Designing an antibody against an Aureispira MerR-type domain

A lone phenylalanine sits in a short loop at this site, flanked by helices rich in lysine. The target is an HTH merR-type domain-containing protein from Aureispira, and the binder is an antibody Fv, numbered sequentially along each chain. All structures and outcomes here are model predictions, untested by experiment.

Target: MSTLHQLAIGLSVSEKTLHAWNKSFKLTPTLNVEGHLVYTPSEKDLLLQIHHLIKERGFTIAGAKKELKKGPLDEKKKETIQKWREIQQFLVQLKDSID

Starting design: VH: QVQLVQSGAEVKKPGSSVKVSCKASGGDSDIIVASWVRQAPGQGLEWMGGINTEADNINYAQKFQGRVTITADESSAYMELSSLRSEDTAVYYCATIDSDSDLFDMGYWGQGTLVTVSS VL: DIQMTQSPSTLSASVGDRVTITCRASQNIDDELAWYQQKPGKAPNLLIYKATSLQTGVPSRFSGSGSGTEFTLTISSLQPDDLATYYCQQEYRGLTFGQGTKVEVK

Backbone model:
Amino acid sequence: MSTLHQLAIGLSVSEKTLHAWNKSFKLTPTLNVEGHLVYTPSEKDLLLQIHHLIKERGFTIAGAKKELKKGPLDEKKKETIQKWREIQQFLVQLKDSID
Amino acid sequence: QVQLVQSGAEVKKPGSSVKVSCKASGGDSDIIVASWVRQAPGQGLEWMGGINTEADNINYAQKFQGRVTITADESSAYMELSSLRSEDTAVYYCATIDSDSDLFDMGYWGQGTLVTVSS
Amino acid sequence: DIQMTQSPSTLSASVGDRVTITCRASQNIDDELAWYQQKPGKAPNLLIYKATSLQTGVPSRFSGSGSGTEFTLTISSLQPDDLATYYCQQEYRGLTFGQGTKVEVK
């Protein structure tokens, strides 16, 4: 489970962007015991795909929705996205340990 | 109803830059999404780029990448085009889209700004 | 980039004629297409969104059809106020316009 804050940092987008994507792509993250919004692993995978389509491939939100209905990204793209996510999560954990 | 008012016509020399402004007024006049479209004399419409100020998202058409800069404040949007050529002579429009929707239909348009690039 | 090709480039018609304009996308854009009307010296007006949905205030003689790669704008009975240039725009990836169709009096 990752918080909305952690994913915003990991994807280099604002929290406003993630809230907009939650609405547009009908994601329903839940509150943890500390009151922070958290995403399931499948929701994180979807957000990585959304980020790739919109920020890297230039899809509109409407186009990205249609593209996602065609099926998940291929395995090489998922592996690349996952590697970047792992680096970003390390940076978030490092920031939290310094505080 | 939102009205979009653009800055006045400009005459520029090749190699210079132009900055066109677009101000929203009337109704709820905050600009959340702004799009810039140009039209050369006798030619069709050409999308240049757009900005969503709530999502901090800016997208440029590939043809203009590196020459165009789009910015916005609460009630205004701005488009700056650098390294002007005679081919950049056109009417430049701003348009806005309702950001509450995933639709990109440009329902509100400014009056247009003629930019003439000549020696 | 997704290319949009309109046909015809120019169309001569009389008041009362049925007018049909086509737009072809270089790849499947599903229903993410809008139609705009532009009169000389004016900014464009939105007519149709999502290929078939009529914008508020647009007369019912205008209709849109199609999906995927082929789209049609139809004016069932041309009026003097409809003499303009018409543009399609895809909204799937980027925001590419067609080159336009000018409707003229015969």

Each round modifies the baseline, the best design so far.

Problem: Round 1 makes heavy-chain T53L, L103D and M106F. T53 grazes target K16, while the other two have no lasting target contact. Could you say whether this is likely to hurt the interaction?

Solution: No, it is predicted to help, and all three enter the baseline. L53 still grazes K16, D103 brushes target A62, and F106 makes no lasting contact. These faint contacts do not explain the gain.

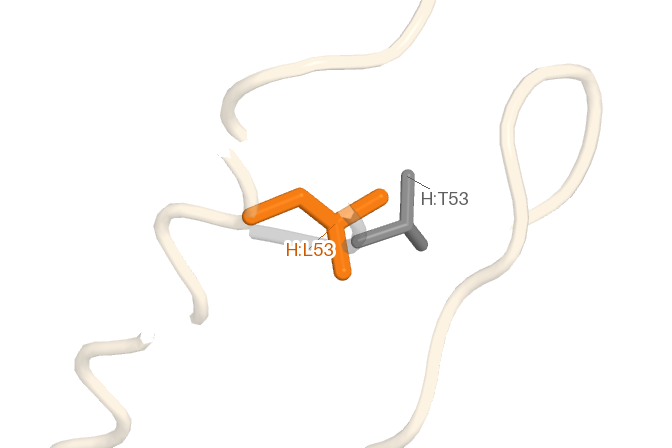
Heavy-chain T53L, with no target residue near enough to draw; close-ups show old side chains in gray, new ones in orange and target residues in blue. The close-ups each come from a single predicted structure, whose polar contacts are dashed; the text goes by what most predictions agree on, which may be fewer bonds.

Problem: Round 2 combines heavy-chain L53I and D102R with light-chain Y92V and R93M. L53 grazes target K16, and D102 forms a salt bridge with target K65. Y92 lies against target F59, G63 and K66 and hydrogen-bonds to T60 and E67, while R93 covers target R57 through F59. Where does this variant land relative to the baseline?

Solution: Far below it in the prediction, with no reliable binding pose. Placing a positive charge opposite K65 and removing the tyrosine ring are both plausible causes.

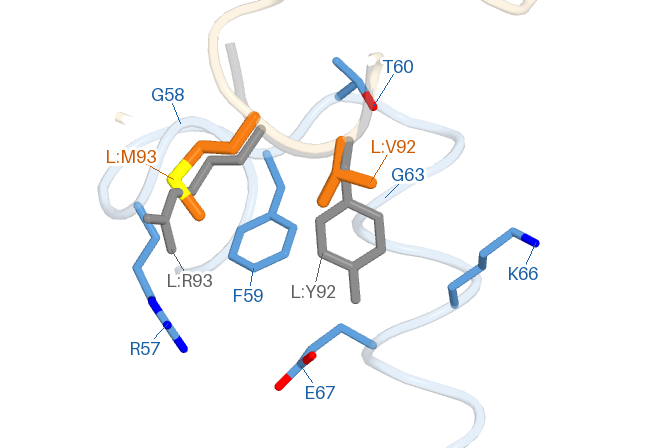
Light-chain Y92V and R93M with target R57 through T60, G63, K66 and E67.

Problem: Round 3 tries light-chain G94L, where glycine shares a backbone hydrogen bond with target G58. Any binding benefit?

Solution: No predicted benefit or harm, so the baseline stands. Leucine keeps the bond and rests against G58, and light-chain E32 gains contact with target A62. A backbone bond needs no particular side chain, which may explain the tolerance.

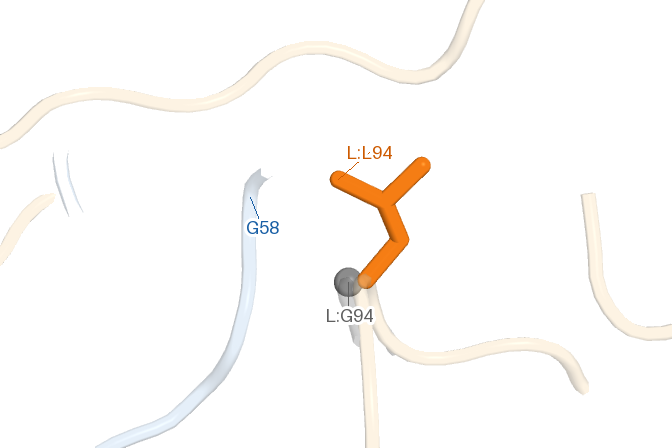
Light-chain G94L beside target G58.

Problem: Round 4 makes light-chain E32L. The glutamate leans on target K66 and forms a salt bridge with it. In which direction does affinity shift?

Solution: Upward, by prediction, and L32 joins the baseline. Leucine nestles against target A62 and K66, and light-chain K50 no longer sits near the like charge of K66. Nonpolar contact with alanine and the lysine's hydrocarbon stem apparently outweighs the lost salt bridge.

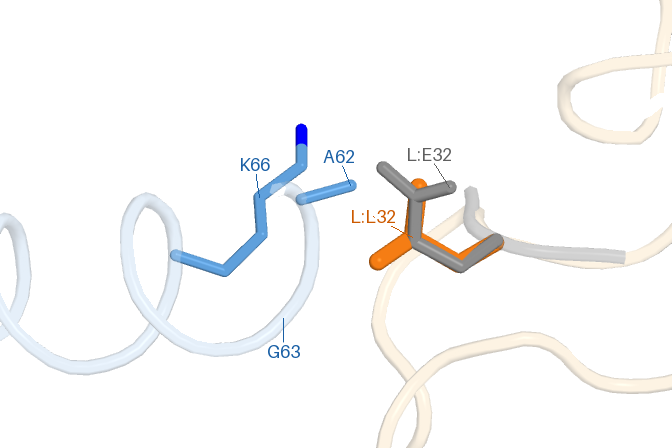
Light-chain E32L with target A62, G63 and K66.

Problem: Round 5 makes light-chain Y92E, R93S and L95N. Y92 spans target F59, G63, K66 and E67 and hydrogen-bonds to T60, E67 and K70. R93 covers target R57 through F59, and L95 brushes target T60. Can this set be regarded as beneficial for engagement?

Solution: No, it is predicted to be highly detrimental and is discarded. No credible pose emerges. Smaller polar residues probably cannot cover the loop, and glutamate could repel target E67.

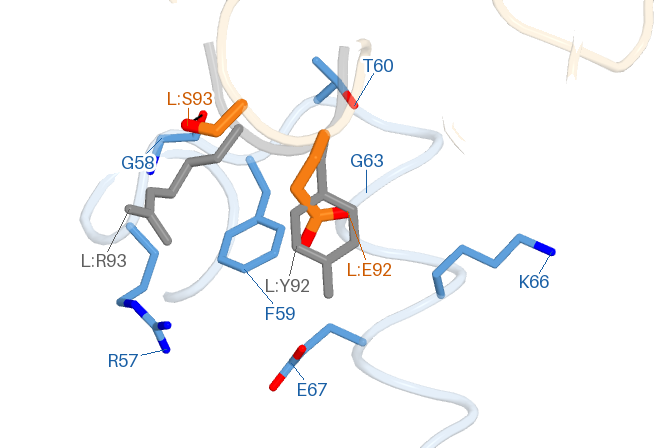
Light-chain Y92E and R93S with target R57 through T60, G63, K66 and E67.

Problem: Round 6 tests heavy-chain D105Y, at a CDR-H3 position without persistent target contact. Does it confer improved recognition?

Solution: Yes, modelled recognition improves, and Y105 is kept. The tyrosine makes no persistent contact either, so the contacts offer no explanation. An effect on the antibody's own loop is possible.

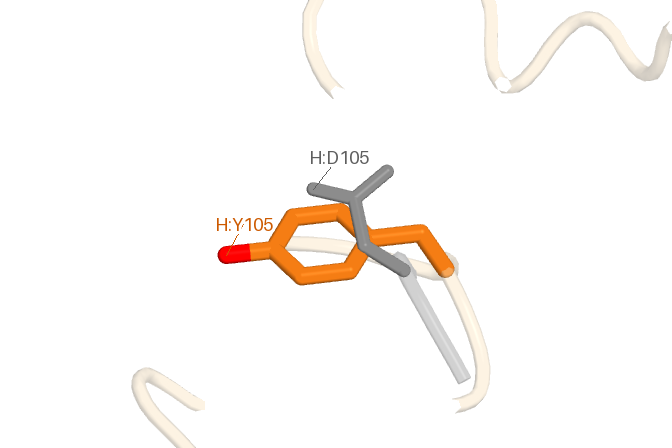
Heavy-chain D105Y, with no target residue near enough to draw.

Problem: Round 7 makes light-chain D30E, D31F and Y92L. Both aspartates form salt bridges with target K66, and Y92 reaches from target F59 and T60 to E67 and K70. Is this likely to hurt the interaction?

Solution: Yes, the predicted damage is severe, and the baseline stays. The model cannot place this variant with confidence. Phenylalanine cannot pair with the charge of K66, and leucine lacks tyrosine's ring and hydroxyl, so either loss could matter.

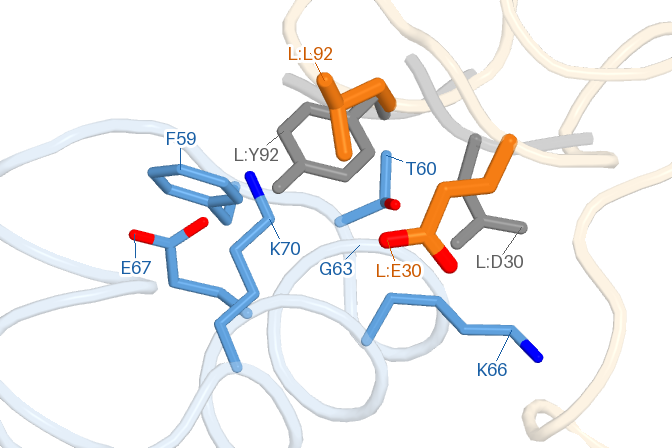
Light-chain Y92L and D30E with target F59, T60, G63, K66, E67 and K70.

Problem: Round 8 makes heavy-chain L53I, D56E and D102Q. In this baseline, L53 has a backbone hydrogen bond to target K16, and D56 bonds to target S14. D102 touches target I61, hydrogen-bonds to S24 and A62, and pairs with K65. Where does the variant land?

Solution: Far below the baseline, by prediction. E56 keeps the S14 bond, but I53 only skims K16 and Q102 only skims K65. Losing the aspartate's charge and bonds is a likely cause, though L53I, also present in round 2, could share the blame.

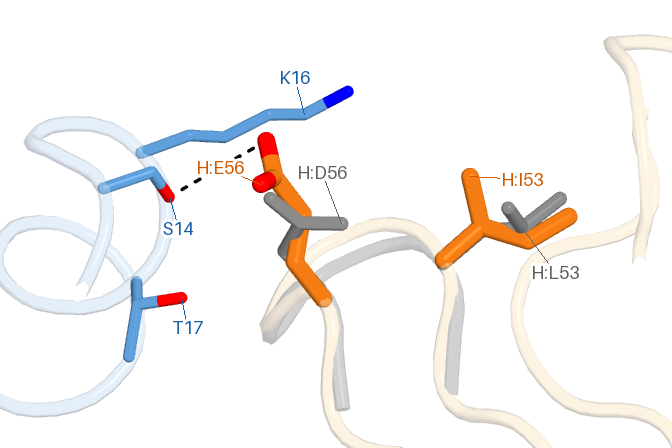
Heavy-chain D56E and L53I with target S14, K16 and T17.

Problem: Round 9 joins heavy-chain V33Y and F104L with light-chain E91Y and G94L. V33 has no lasting target contact, and F104 rests on target T60. E91 and G94 make backbone hydrogen bonds to target T60 and G58, respectively. Any binding benefit?

Solution: Yes, a predicted benefit, and all four are carried forward. Those contacts persist, and Y33 adds none. Y91 now lies against target A62, and light-chain Y92 presses on target E67. Covering A62 may help, as in round 4, but no single substitution can be credited.

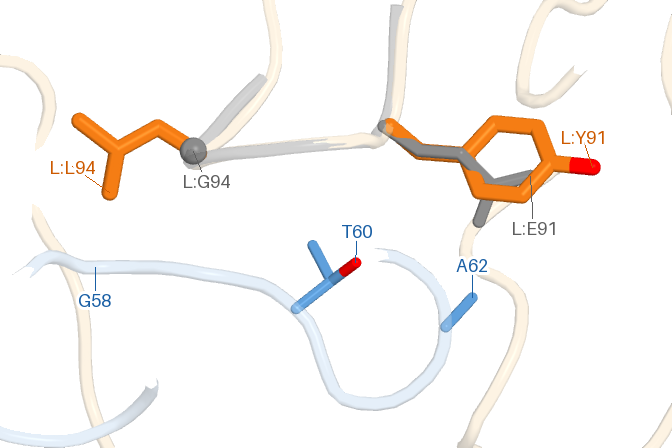
Light-chain E91Y and G94L with target G58, T60 and A62.

Problem: Round 10 makes heavy-chain N59Q and S101G with light-chain L32I. N59 lacks a stable target contact, S101 brushes target I61, and L32 sits against target A62 and K66. Which way does affinity shift?

Solution: Neither way; predicted affinity is about unchanged, as the baseline remains. Q59 hydrogen-bonds to the backbone of target G58 and F59, G101 still brushes I61, and light-chain L94 touches G58. I32 keeps leucine's contacts, suggesting that either nonpolar shape fits.

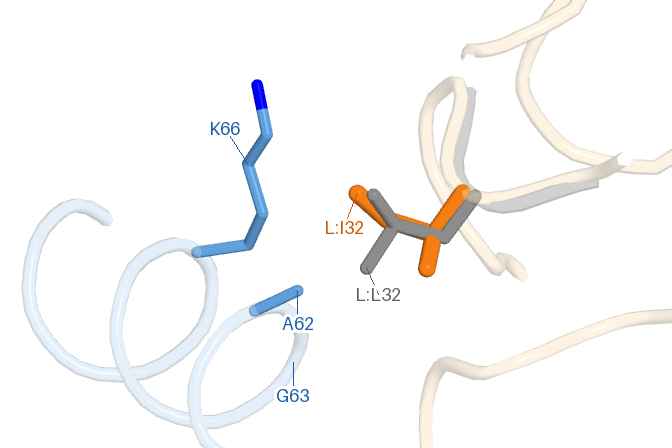
Light-chain L32I with target A62, G63 and K66.

Problem: Round 11 tries light-chain N28Q, where asparagine has no sustained target contact. Can it be regarded as beneficial?

Solution: No, it is predicted to be inconsequential and is not kept. Glutamine also stays unengaged, so the extra length seems to find no partner.

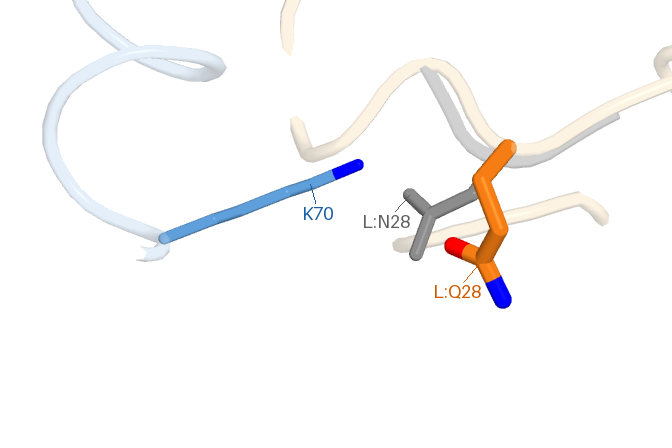
Light-chain N28Q near target K70.

Problem: Round 12 tests light-chain R93H. Arginine covers target R57, G58 and F59, with its positive charge close to that of R57. Does histidine improve recognition?

Solution: No, modelled recognition is essentially unaffected, and R93 stays. Histidine still covers G58 and F59 and hydrogen-bonds to the R57 backbone. Covering the loop may matter more than charge here.

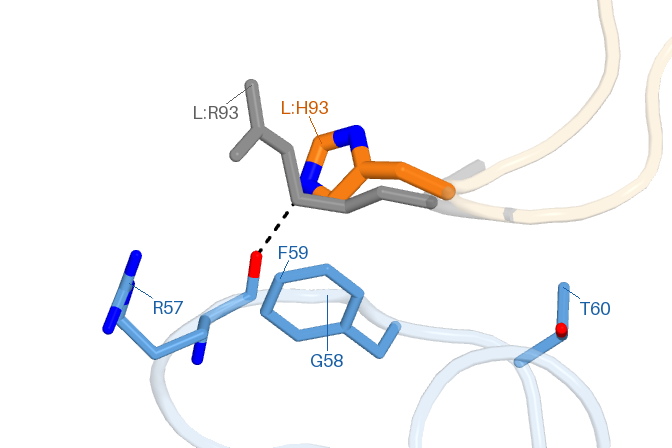
Light-chain R93H with target R57 through T60.

Problem: Round 13 combines heavy-chain A55S, D56N and N57Q with light-chain Y91R. The heavy-chain residues hydrogen-bond to target T17, S14 and K55, respectively, while Y91 bonds to target T60 and touches A62. Is this likely to hurt the interaction?

Solution: Yes, a large loss is predicted, and the set is dropped. S55 and Q57 keep their bonds and add contact, but N56 loses S14 and R91 loses A62. Heavy-chain E54 loses its salt bridge to target K23, and heavy-chain D102 its backbone bond to A62. A shift toward positive charge may suit this lysine-rich surface poorly.

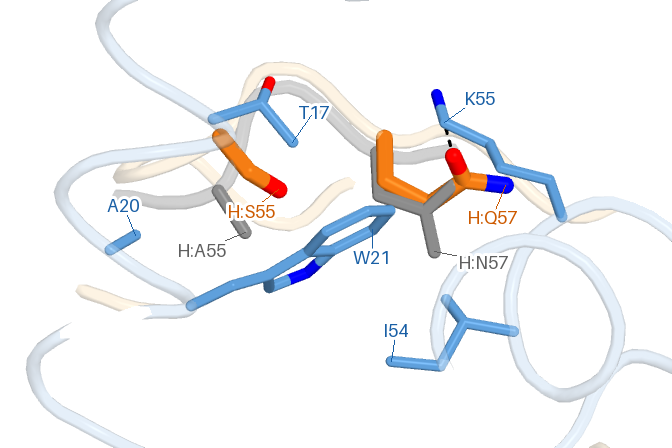
Heavy-chain A55S and N57Q with target T17, A20, W21, I54 and K55.

Problem: Round 14 makes heavy-chain D103Q, where aspartate just brushes target A62. Where does this variant land?

Solution: On par with the baseline in the prediction, so D103 remains. Glutamine brushes A62 too, and light-chain L94 touches target G58. Charge seems unimportant at this marginal position.

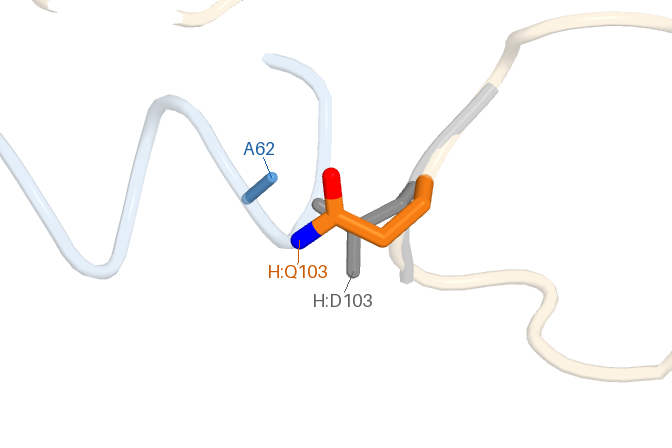
Heavy-chain D103Q beside target A62.

Problem: Round 15 makes heavy-chain D30T, A34V, N57K and S101T. N57 hydrogen-bonds to target K55, S101 grazes target I61, and the others lack lasting contacts. Any binding benefit?

Solution: None; the set is a predicted liability and is rejected. K57 lies against K55 without the hydrogen bond, T101 loses I61, and heavy-chain D102 loses its backbone bond to target A62. T30 and V34 stay unengaged. Repulsion between the lysines is a plausible contributor.

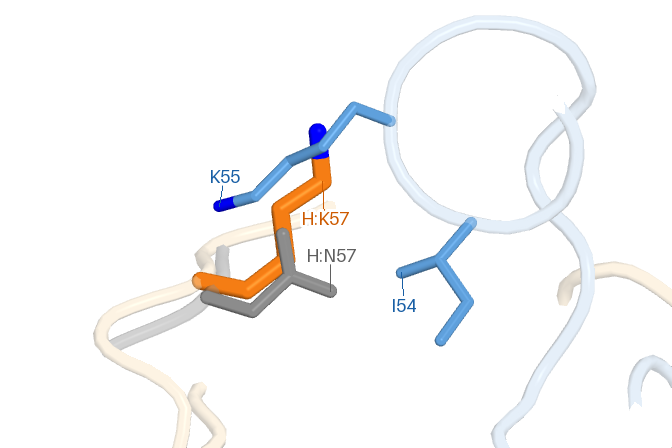
Heavy-chain N57K with target I54 and K55.

Problem: Round 16 tries light-chain D30N. Aspartate rests against target K66 and forms a salt bridge with it. Which way does affinity shift?

Solution: Neither way, by prediction, and the baseline holds. Asparagine keeps the contact without the salt bridge, and light-chain L94 touches target G58. Neighboring light-chain D31 may supply enough negative charge.

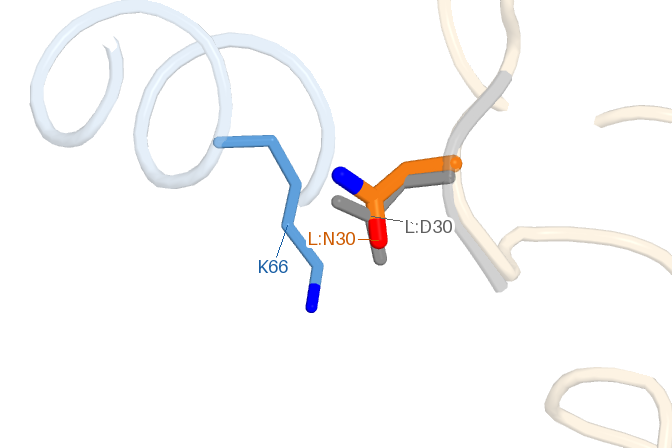
Light-chain D30N beside target K66.

The best design is the round 9 baseline, with a confidently modelled interface and far better predicted binding than the start. It carries heavy-chain V33Y, T53L, L103D, F104L, D105Y and M106F, and light-chain E32L, E91Y and G94L.

Final design: VH: QVQLVQSGAEVKKPGSSVKVSCKASGGDSDIIYASWVRQAPGQGLEWMGGINLEADNINYAQKFQGRVTITADESSAYMELSSLRSEDTAVYYCATIDSDSDDLYFGYWGQGTLVTVSS VL: DIQMTQSPSTLSASVGDRVTITCRASQNIDDLLAWYQQKPGKAPNLLIYKATSLQTGVPSRFSGSGSGTEFTLTISSLQPDDLATYYCQQYYRLLTFGQGTKVEVK

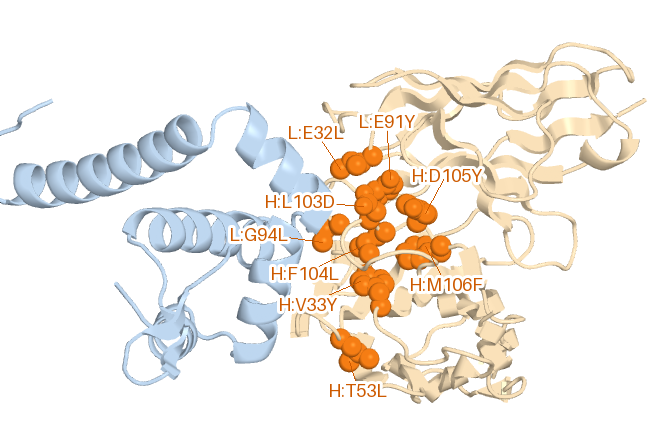
The final complex, with the target pale blue, the binder pale orange and side chains that differ from the start as orange spheres.

The predictions favor a binder that grips the target's G58 to T60 loop through backbone hydrogen bonds from light-chain positions 91, 92 and 94. They favor tyrosine at light-chain 92, since every variant replacing it loses a reliable pose, although each also carries other substitutions. Light-chain 93 accepts arginine or histidine. Target A62 and the stem of K66 suit a nonpolar residue at light-chain 32, with tyrosine at light-chain 91 alongside.

Around that center, the predictions favor acids facing lysines: heavy-chain D102 at target K65, heavy-chain E54 at target K23 and light-chain D31 at target K66, while the charge at light-chain 30 appears dispensable. They also favor keeping the hydrogen bonds from heavy-chain L53, A55, D56 and N57 to target K16, T17, S14 and K55, and tyrosine at heavy-chain 105 despite its lack of contact. They argue against combinations that remove light-chain Y92 or heavy-chain D102, or that add positive charge to the interface.